Student: The target is phosphinothricin acetyltransferase from Chromatiales: MEHTTITFEERLLEPQDFARRIGRVAARYPWLVLEENGKTIGYAYASEWKSRSAFRYTVESSIYLHPQAPRRQDCGKVLYGRLLSLLAREGYHKVIAAVTQPNDASMALHHGFGFVTAGYFHEVGYKFHDWIDVAYLELGLEKPSNGVY

The starting antibody Fv, numbered sequentially along each chain, is: VH: EVQLQESGPSLVKPSQTLSLTCSVTGDSNPFLAYSWIRKFPGNKLEYMGYIQFTGRTYYHPSLKSRISITRDTSKNQHYLQLSSVTTEDTATYYCANHDSDYWGEGTLVTVSA VL: DIVLTQSPATLSVTPGDSVSLSCRASQSVASNLHWYQQKSHESPRLLIKYASTRESGIPSRFSGSGSGTDFTLSINSVETEDFGMYFCQQVFTAHRTFGGGTKLEIK

Predicted structure:
Amino acid sequence: MEHTTITFEERLLEPQDFARRIGRVAARYPWLVLEENGKTIGYAYASEWKSRSAFRYTVESSIYLHPQAPRRQDCGKVLYGRLLSLLAREGYHKVIAAVTQPNDASMALHHGFGFVTAGYFHEVGYKFHDWIDVAYLELGLEKPSNGVY
Amino acid sequence: EVQLQESGPSLVKPSQTLSLTCSVTGDSNPFLAYSWIRKFPGNKLEYMGYIQFTGRTYYHPSLKSRISITRDTSKNQHYLQLSSVTTEDTATYYCANHDSDYWGEGTLVTVSA
Amino acid sequence: DIVLTQSPATLSVTPGDSVSLSCRASQSVASNLHWYQQKSHESPRLLIKYASTRESGIPSRFSGSGSGTDFTLSINSVETEDFGMYFCQQVFTAHRTFGGGTKLEIK
Repeated sequence: MEHTTITFEERLLEPQDFARRIGRVAARYPWLVLEENGKTIGYAYASEWKSRSAFRYTVESSIYLHPQAPRRQDCGKVLYGRLLSLLAREGYHKVIAAVTQPNDASMALHHGFGFVTAGYFHEVGYKFHDWIDVAYLELGLEKPSNGVY
Repeated sequence: EVQLQESGPSLVKPSQTLSLTCSVTGDSNPFLAYSWIRKFPGNKLEYMGYIQFTGRTYYHPSLKSRISITRDTSKNQHYLQLSSVTTEDTATYYCANHDSDYWGEGTLVTVSA
Repeated sequence: DIVLTQSPATLSVTPGDSVSLSCRASQSVASNLHWYQQKSHESPRLLIKYASTRESGIPSRFSGSGSGTDFTLSINSVETEDFGMYFCQQVFTAHRTFGGGTKLEIK
């Protein structure tokens, strides 16, 4: 990776609601931005999976890469790998990713890190007048020991 | 370009432990998962298991009492150990990245007295 | 465990023919199905990932289709270098099970 930078920043903000959501998530969970030559080409972040305290060691992860990002899969591996490494260092136990179907590129990226399918839900999403399947993938960040972190 | 290469003994006696090394070159990404697969005489492929970048493993249930997959990230290597082998473990053993787009050349291991 | 059944076991064709190879899963794997080619004394080569996405560098005469339980690998106008074994693999569960293979041979 020659000219990519991973930073917390709010420079590449989509719709106004998206910018507001980033602010709330960034206060509690890592957000990484991948830049090339000053332009944001992707981002990855963690967020709360479930609000109950029993789930505090489990996070949801998300990654986005610009469709025209050069060497998109390689950039994805670097960006997501850094997020997952940060989450492991922070003591999280499990990462959940929700991948809308079809999305072979995202499935390949997640599988490359060793995520496995934990669930497949049919027609639980709705976009552009179509019902959308969602795959839920999981990755363990370290082996359980006495249940203490 | 990513290259994988298996190494280890080609002959193992029954009841011993088969030990193989997979060396990875051309890929310095420490966050990838790696797999072991074997091909039996008669062209049957068996997925044995994988190791994630965190060190967590998955083992096929038929093997999980006998298999161990470990890694050394400083050497960019991962290792297969299969204990209590029998002649039915005679196979060509492959390592691959978990995406399965890069495979080693394979190494034939014969289990024979 | 998910069982993958490939058919036919052997397919004899003349170069230039178009063929279809079948893989049937014992339960749905959605689109989590890969196809590999393996020639004698070589390692498996990934052809198609996630049922229909051709791997980089694979000729356009190879294509995959299907979802759920029924999957097809199609080779349009078989070339002499295409002869060998073809395997499907499900990647829906951590077991990542392979099918028994189809041998494509010259007639």

Tutor: Every structure and outcome here is computed, so each verdict is a prediction with no assay behind it.

Student: The first step pairs heavy S28P with light F92D. Heavy Ser28 has no steady contact, while light Phe92 lies against target Thr117 and Tyr120 and hydrogen-bonds to Thr117 through its backbone. Does the pair damage binding?

Tutor: It does; predicted binding suffers badly. No reliable complex emerges, and this step alone cannot assign the blame.

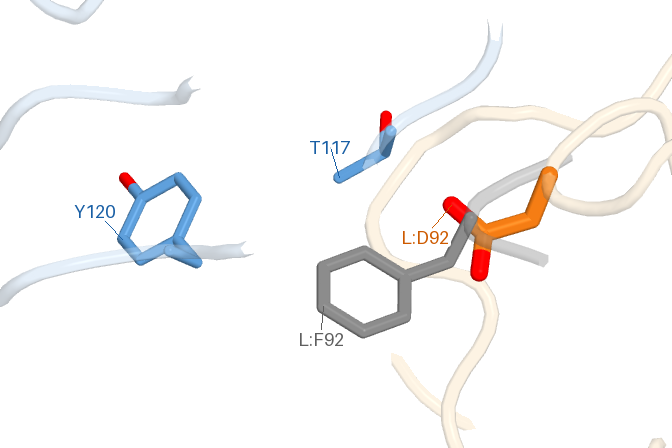
Light F92D beside target Thr117 and Tyr120, with the old side chain gray, the new one orange and target residues blue. Throughout, dashed lines are the polar contacts of just the one model drawn; some don't hold up in repeat predictions, and the text doesn't count them.

Student: Light Tyr50 touches target Asp104, Met107, Ala108 and His111, hydrogen-bonding to His111 and the Met107 backbone. How is binding affected by Y50W?

Tutor: Very negatively, in the prediction. The antibody has no convincing placement, perhaps because tryptophan is too bulky against this helix.

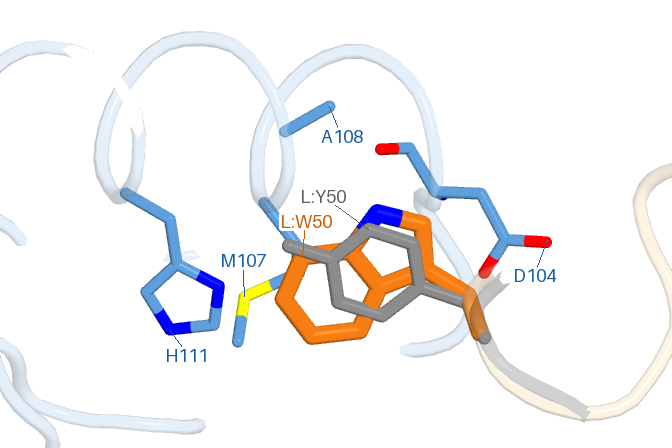
Light Y50W, laid onto the earlier pose, with target Asp104, Met107, Ala108 and His111.

Student: If light Y50H replaces that same tyrosine, is the complex more or less stable?

Tutor: Much less stable, as modelled, and the pose is again uncertain. Histidine's smaller, more polar ring may cover the helix poorly.

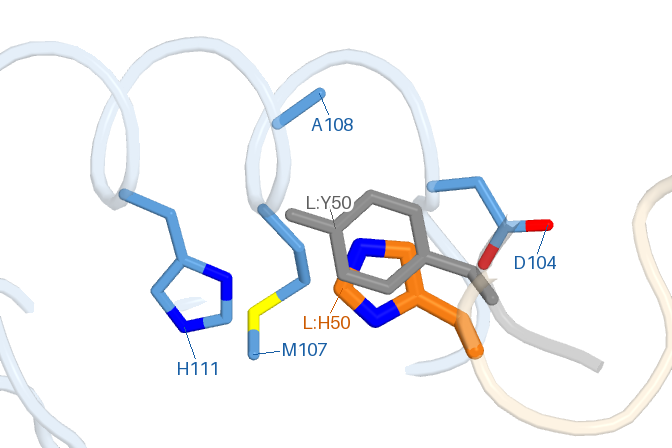
Light Y50H with target Asp104, Met107, Ala108 and His111.

Student: Heavy Phe53 rests on target Leu84 and Phe113. Is F53L better, worse or a tie?

Tutor: Far worse, by prediction, with no dependable arrangement. Leucine is also hydrophobic, so this patch probably needs the ring's breadth.

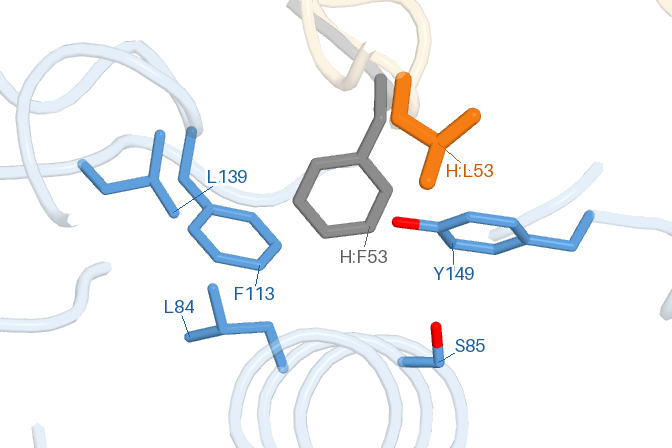
Heavy F53L with target Leu84, Ser85, Phe113, Leu139 and Tyr149.

Student: Heavy Phe31 touches target Gly81, Ser85 and Phe113. Do heavy F31Y and light Y50F, at that helix-facing tyrosine, make a stronger or weaker candidate?

Tutor: Stronger, the prediction suggests, and this becomes the reference. Heavy Tyr31 additionally reaches target Arg82. Light Phe50 loses the hydrogen bonds but keeps all four neighbours, while heavy Tyr50 and light Arg96 gain bonds to the target's Gly114 backbone and His111, respectively. Neither change can take the credit alone.

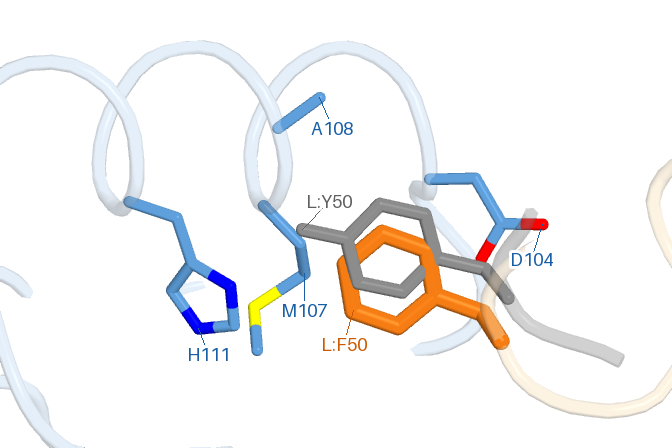
Light Y50F with target Asp104, Met107, Ala108 and His111.

Student: Light Phe92 still meets target Thr117 and Tyr120. What does F92D do by itself?

Tutor: It sharply erodes predicted binding, leaving no trustworthy pose. A small, charged side chain presumably cannot replace a ring against the target's tyrosine.

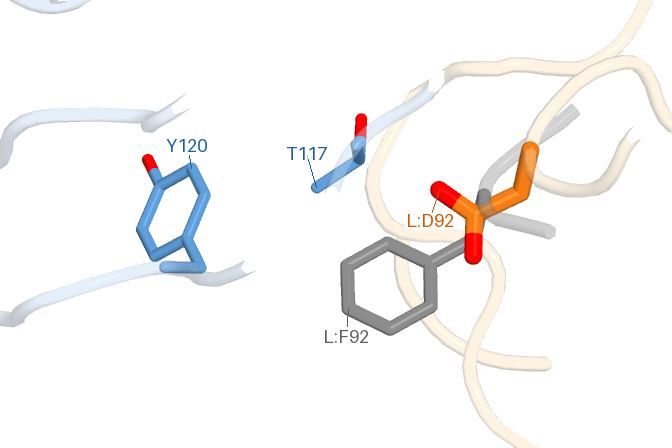
Light F92D with target Thr117 and Tyr120.

Student: Heavy Leu32 nestles against target Lys77, Gly112 and Phe113. Does L32K damage binding?

Tutor: It does; predicted binding suffers greatly, and the docking becomes uncertain. Lysine likely brings an unwelcome positive charge near target Lys77 and Phe113.

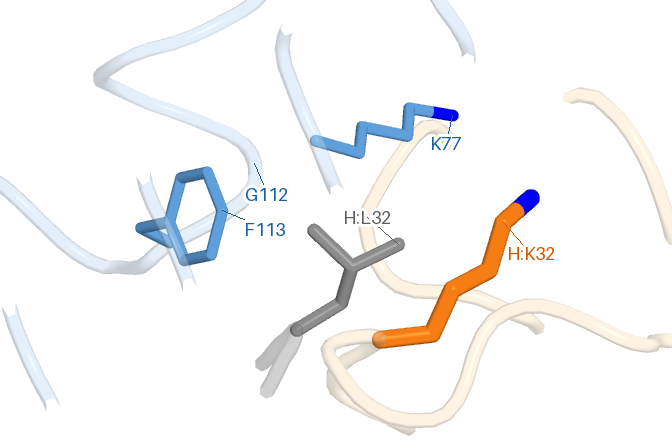
Heavy L32K with target Lys77, Gly112 and Phe113.

Student: Light Ala30 touches target Tyr120. How does A30L affect binding?

Tutor: Very negatively, as computed. No clear binding mode remains, possibly because leucine needs more room than this contact offers.

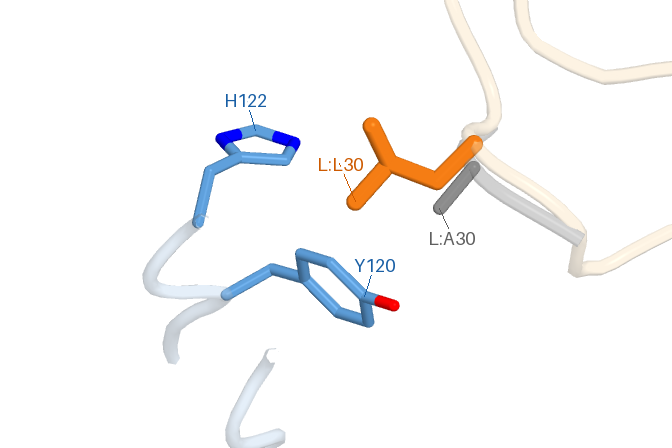
Light A30L, laid onto the earlier pose, with target Tyr120 and His122.

Student: If heavy S28P goes in alone, at that serine without steady contacts, is the complex more or less stable?

Tutor: More stable, by prediction, so it joins the reference. Proline makes no lasting contact either, and small shifts elsewhere don't explain the gain; it may stiffen the loop. This points to light F92D as the trouble in the first step.

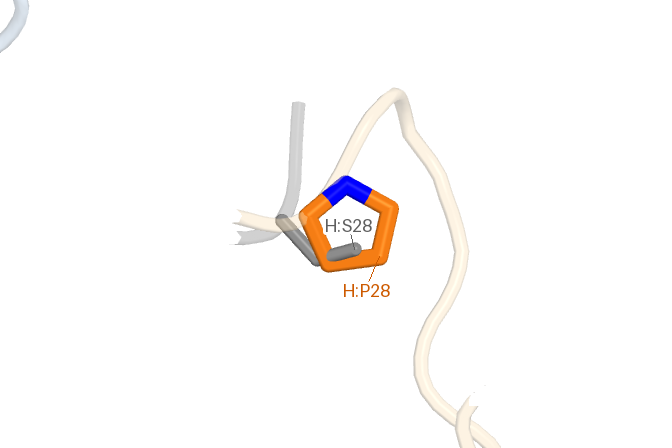
Heavy S28P, with no target residue close enough to draw.

Student: Heavy Ala33 touches target Phe113 and shares a backbone-to-backbone hydrogen bond with target Gly112. Better, worse or a tie for A33L?

Tutor: Far worse in the model, with no credible pose. Where backbones approach so closely, leucine could push them apart.

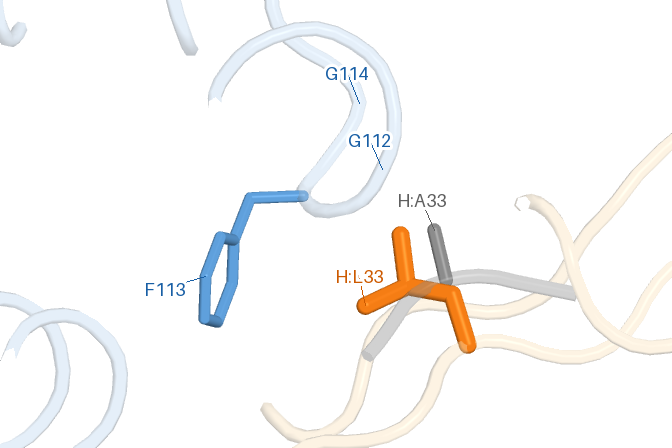
Heavy A33L with target Gly112, Phe113 and Gly114.

Student: Heavy Gln52 touches target Leu139 and hydrogen-bonds to the target's Gly140 backbone. Is Q52I a stronger or weaker candidate?

Tutor: Stronger, it seems from the prediction, and it is carried forward. Isoleucine gives up the bond but keeps Leu139, and heavy Phe53 now reaches target Ala88 and Leu141. Better hydrophobic fit may outweigh the lost bond.

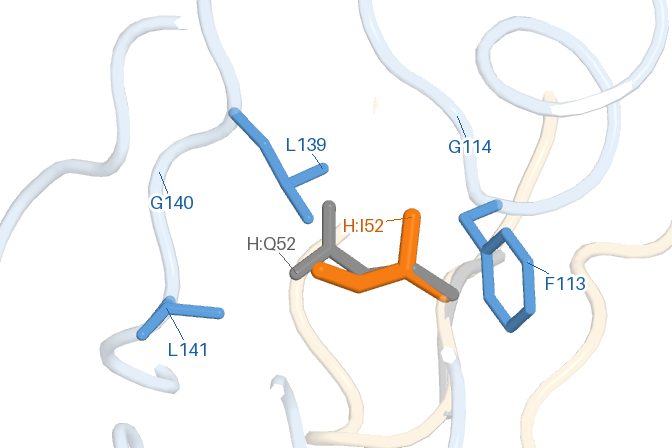
Heavy Q52I with target Phe113, Gly114, Leu139, Gly140 and Leu141.

Student: Heavy Gly55 grazes target Lys143, and light Val91 touches target His111. What do heavy G55L and light V91F do together?

Tutor: They severely erode predicted binding. Both keep their neighbours, but heavy Ala33 loses target Phe113 and heavy Tyr50 loses target Gly114. Added bulk may shift the antibody, though either change could be responsible.

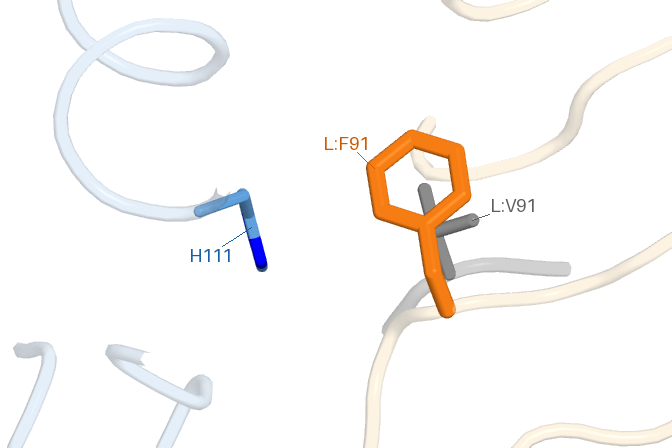
Light V91F with target His111.

Student: Heavy Asp99 forms a salt bridge with target Lys77 and a hydrogen bond to the target's Gly112 backbone; light Arg96 just brushes target His111. Do heavy D99A and light R96H damage binding?

Tutor: They don't; predicted binding is stable, and the reference stays. Alanine only skims target Ala108 and Gly112, and histidine has no steady contact. The salt bridge looks dispensable, unless the changes offset each other.

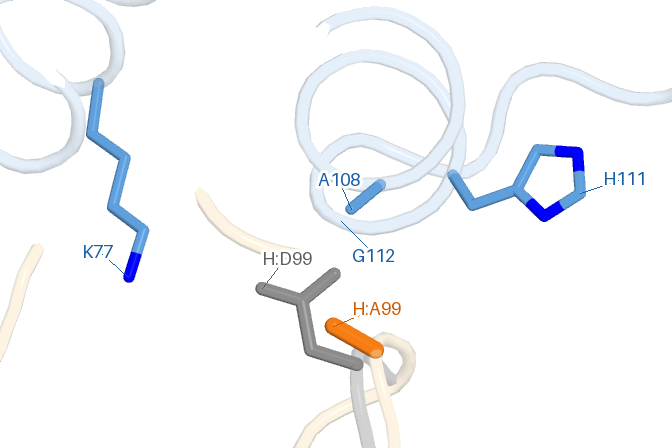
Heavy D99A with target Lys77, Ala108, His111 and Gly112.

Student: Heavy Ile52 sits against target Leu139. How is binding affected by I52L?

Tutor: Negatively, as modelled. Leucine keeps Leu139 and adds target Gly114, but heavy Ala33 loses target Phe113 and heavy Tyr50 no longer rests on Gly114. Branching apparently matters as well as hydrophobicity.

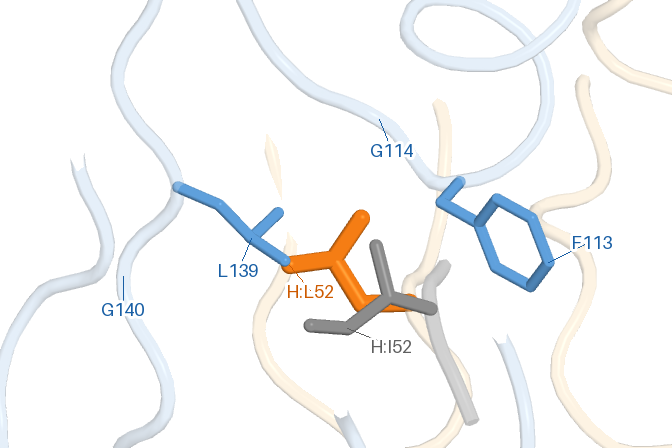
Heavy I52L with target Phe113, Gly114, Leu139 and Gly140.

Student: Heavy Tyr50 touches target Gly114 and hydrogen-bonds to its backbone. With Y50D, is the complex more or less stable?

Tutor: About equally stable, by prediction, so tyrosine stays. Aspartate makes no lasting contact, but heavy His98 gains a bond to the target's His111 backbone, which may compensate.

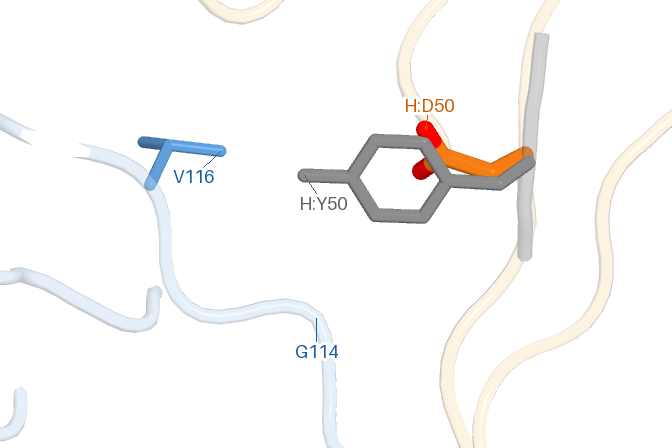
Heavy Y50D with target Gly114 and Val116.

Student: Light Phe50 covers target Asp104, Met107, Ala108 and His111. Better, worse or a tie for F50Y?

Tutor: A predicted tie, and phenylalanine stays. Tyrosine keeps those contacts and hydrogen-bonds to His111 and the Met107 and Ala108 backbones. The six-membered ring seems to matter more than the hydroxyl, hinting that heavy F31Y drove the earlier paired gain.

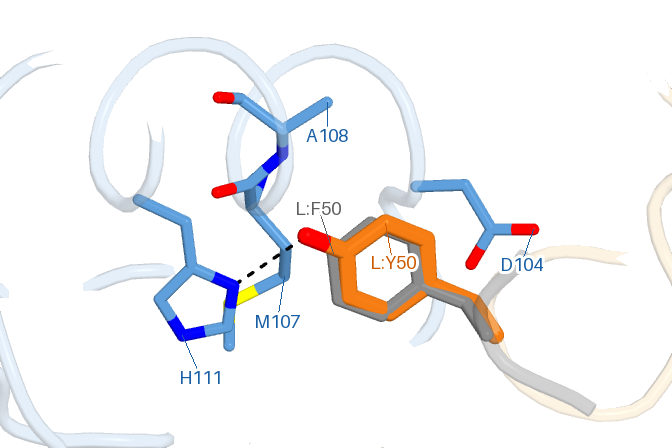
Light F50Y with target Asp104, Met107, Ala108 and His111.

Student: Heavy Asp99 still engages target Lys77 and Gly112. Is D99N a stronger or weaker candidate?

Tutor: Stronger, the model suggests, and it becomes the reference. Asparagine trades those interactions for contact with target Ala108 and His111, plus a hydrogen bond to the Ala108 backbone. Its amide can donate to a carbonyl, which neither aspartate's nor alanine's side chain can, and that may explain the gain.

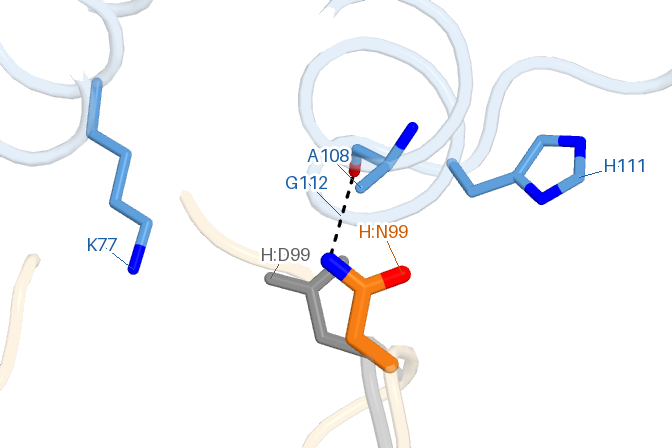
Heavy D99N with target Lys77, Ala108, His111 and Gly112.

Student: Which design is best overall?

Tutor: That one, predicted to bind far better than the start, with a confidently modelled interface. It carries heavy S28P, F31Y, Q52I and D99N, and light Y50F: VH: EVQLQESGPSLVKPSQTLSLTCSVTGDPNPYLAYSWIRKFPGNKLEYMGYIIFTGRTYYHPSLKSRISITRDTSKNQHYLQLSSVTTEDTATYYCANHNSDYWGEGTLVTVSA VL: DIVLTQSPATLSVTPGDSVSLSCRASQSVASNLHWYQQKSHESPRLLIKFASTRESGIPSRFSGSGSGTDFTLSINSVETEDFGMYFCQQVFTAHRTFGGGTKLEIK

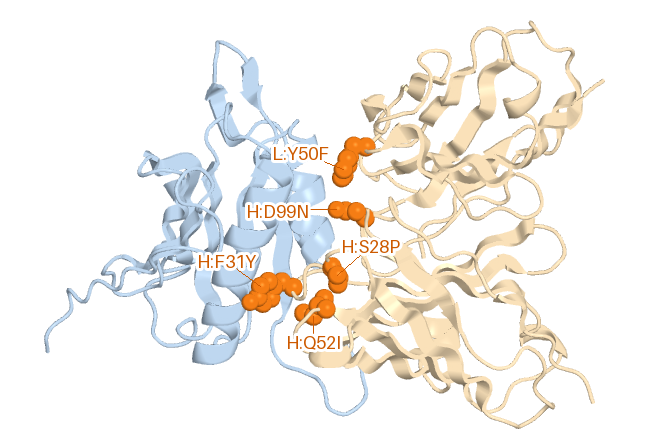
The final complex, target pale blue and binder pale orange, with side chains that differ from the start as orange spheres.

Student: What does this target want from a binder?

Tutor: The predictions favor well-fitted rings: phenylalanine or tyrosine at light 50 against the target's Asp104 to His111 stretch, phenylalanine at light 92 against target Tyr120, phenylalanine at heavy 53 near target Leu84, and probably tyrosine at heavy 31. They also favor heavy Leu32 by target Phe113, heavy Ile52 by target Leu139, neutral heavy Asn99 by target Ala108, and proline at heavy 28. Heavy 50 appears more forgiving.

They favor keeping alanine at heavy 33 and light 30, where room seems scarce. They argue against aspartate at light 92, lysine at heavy 32, tryptophan or histidine at light 50, leucine at heavy 52 or 53, and enlarging heavy 55 and light 91 together.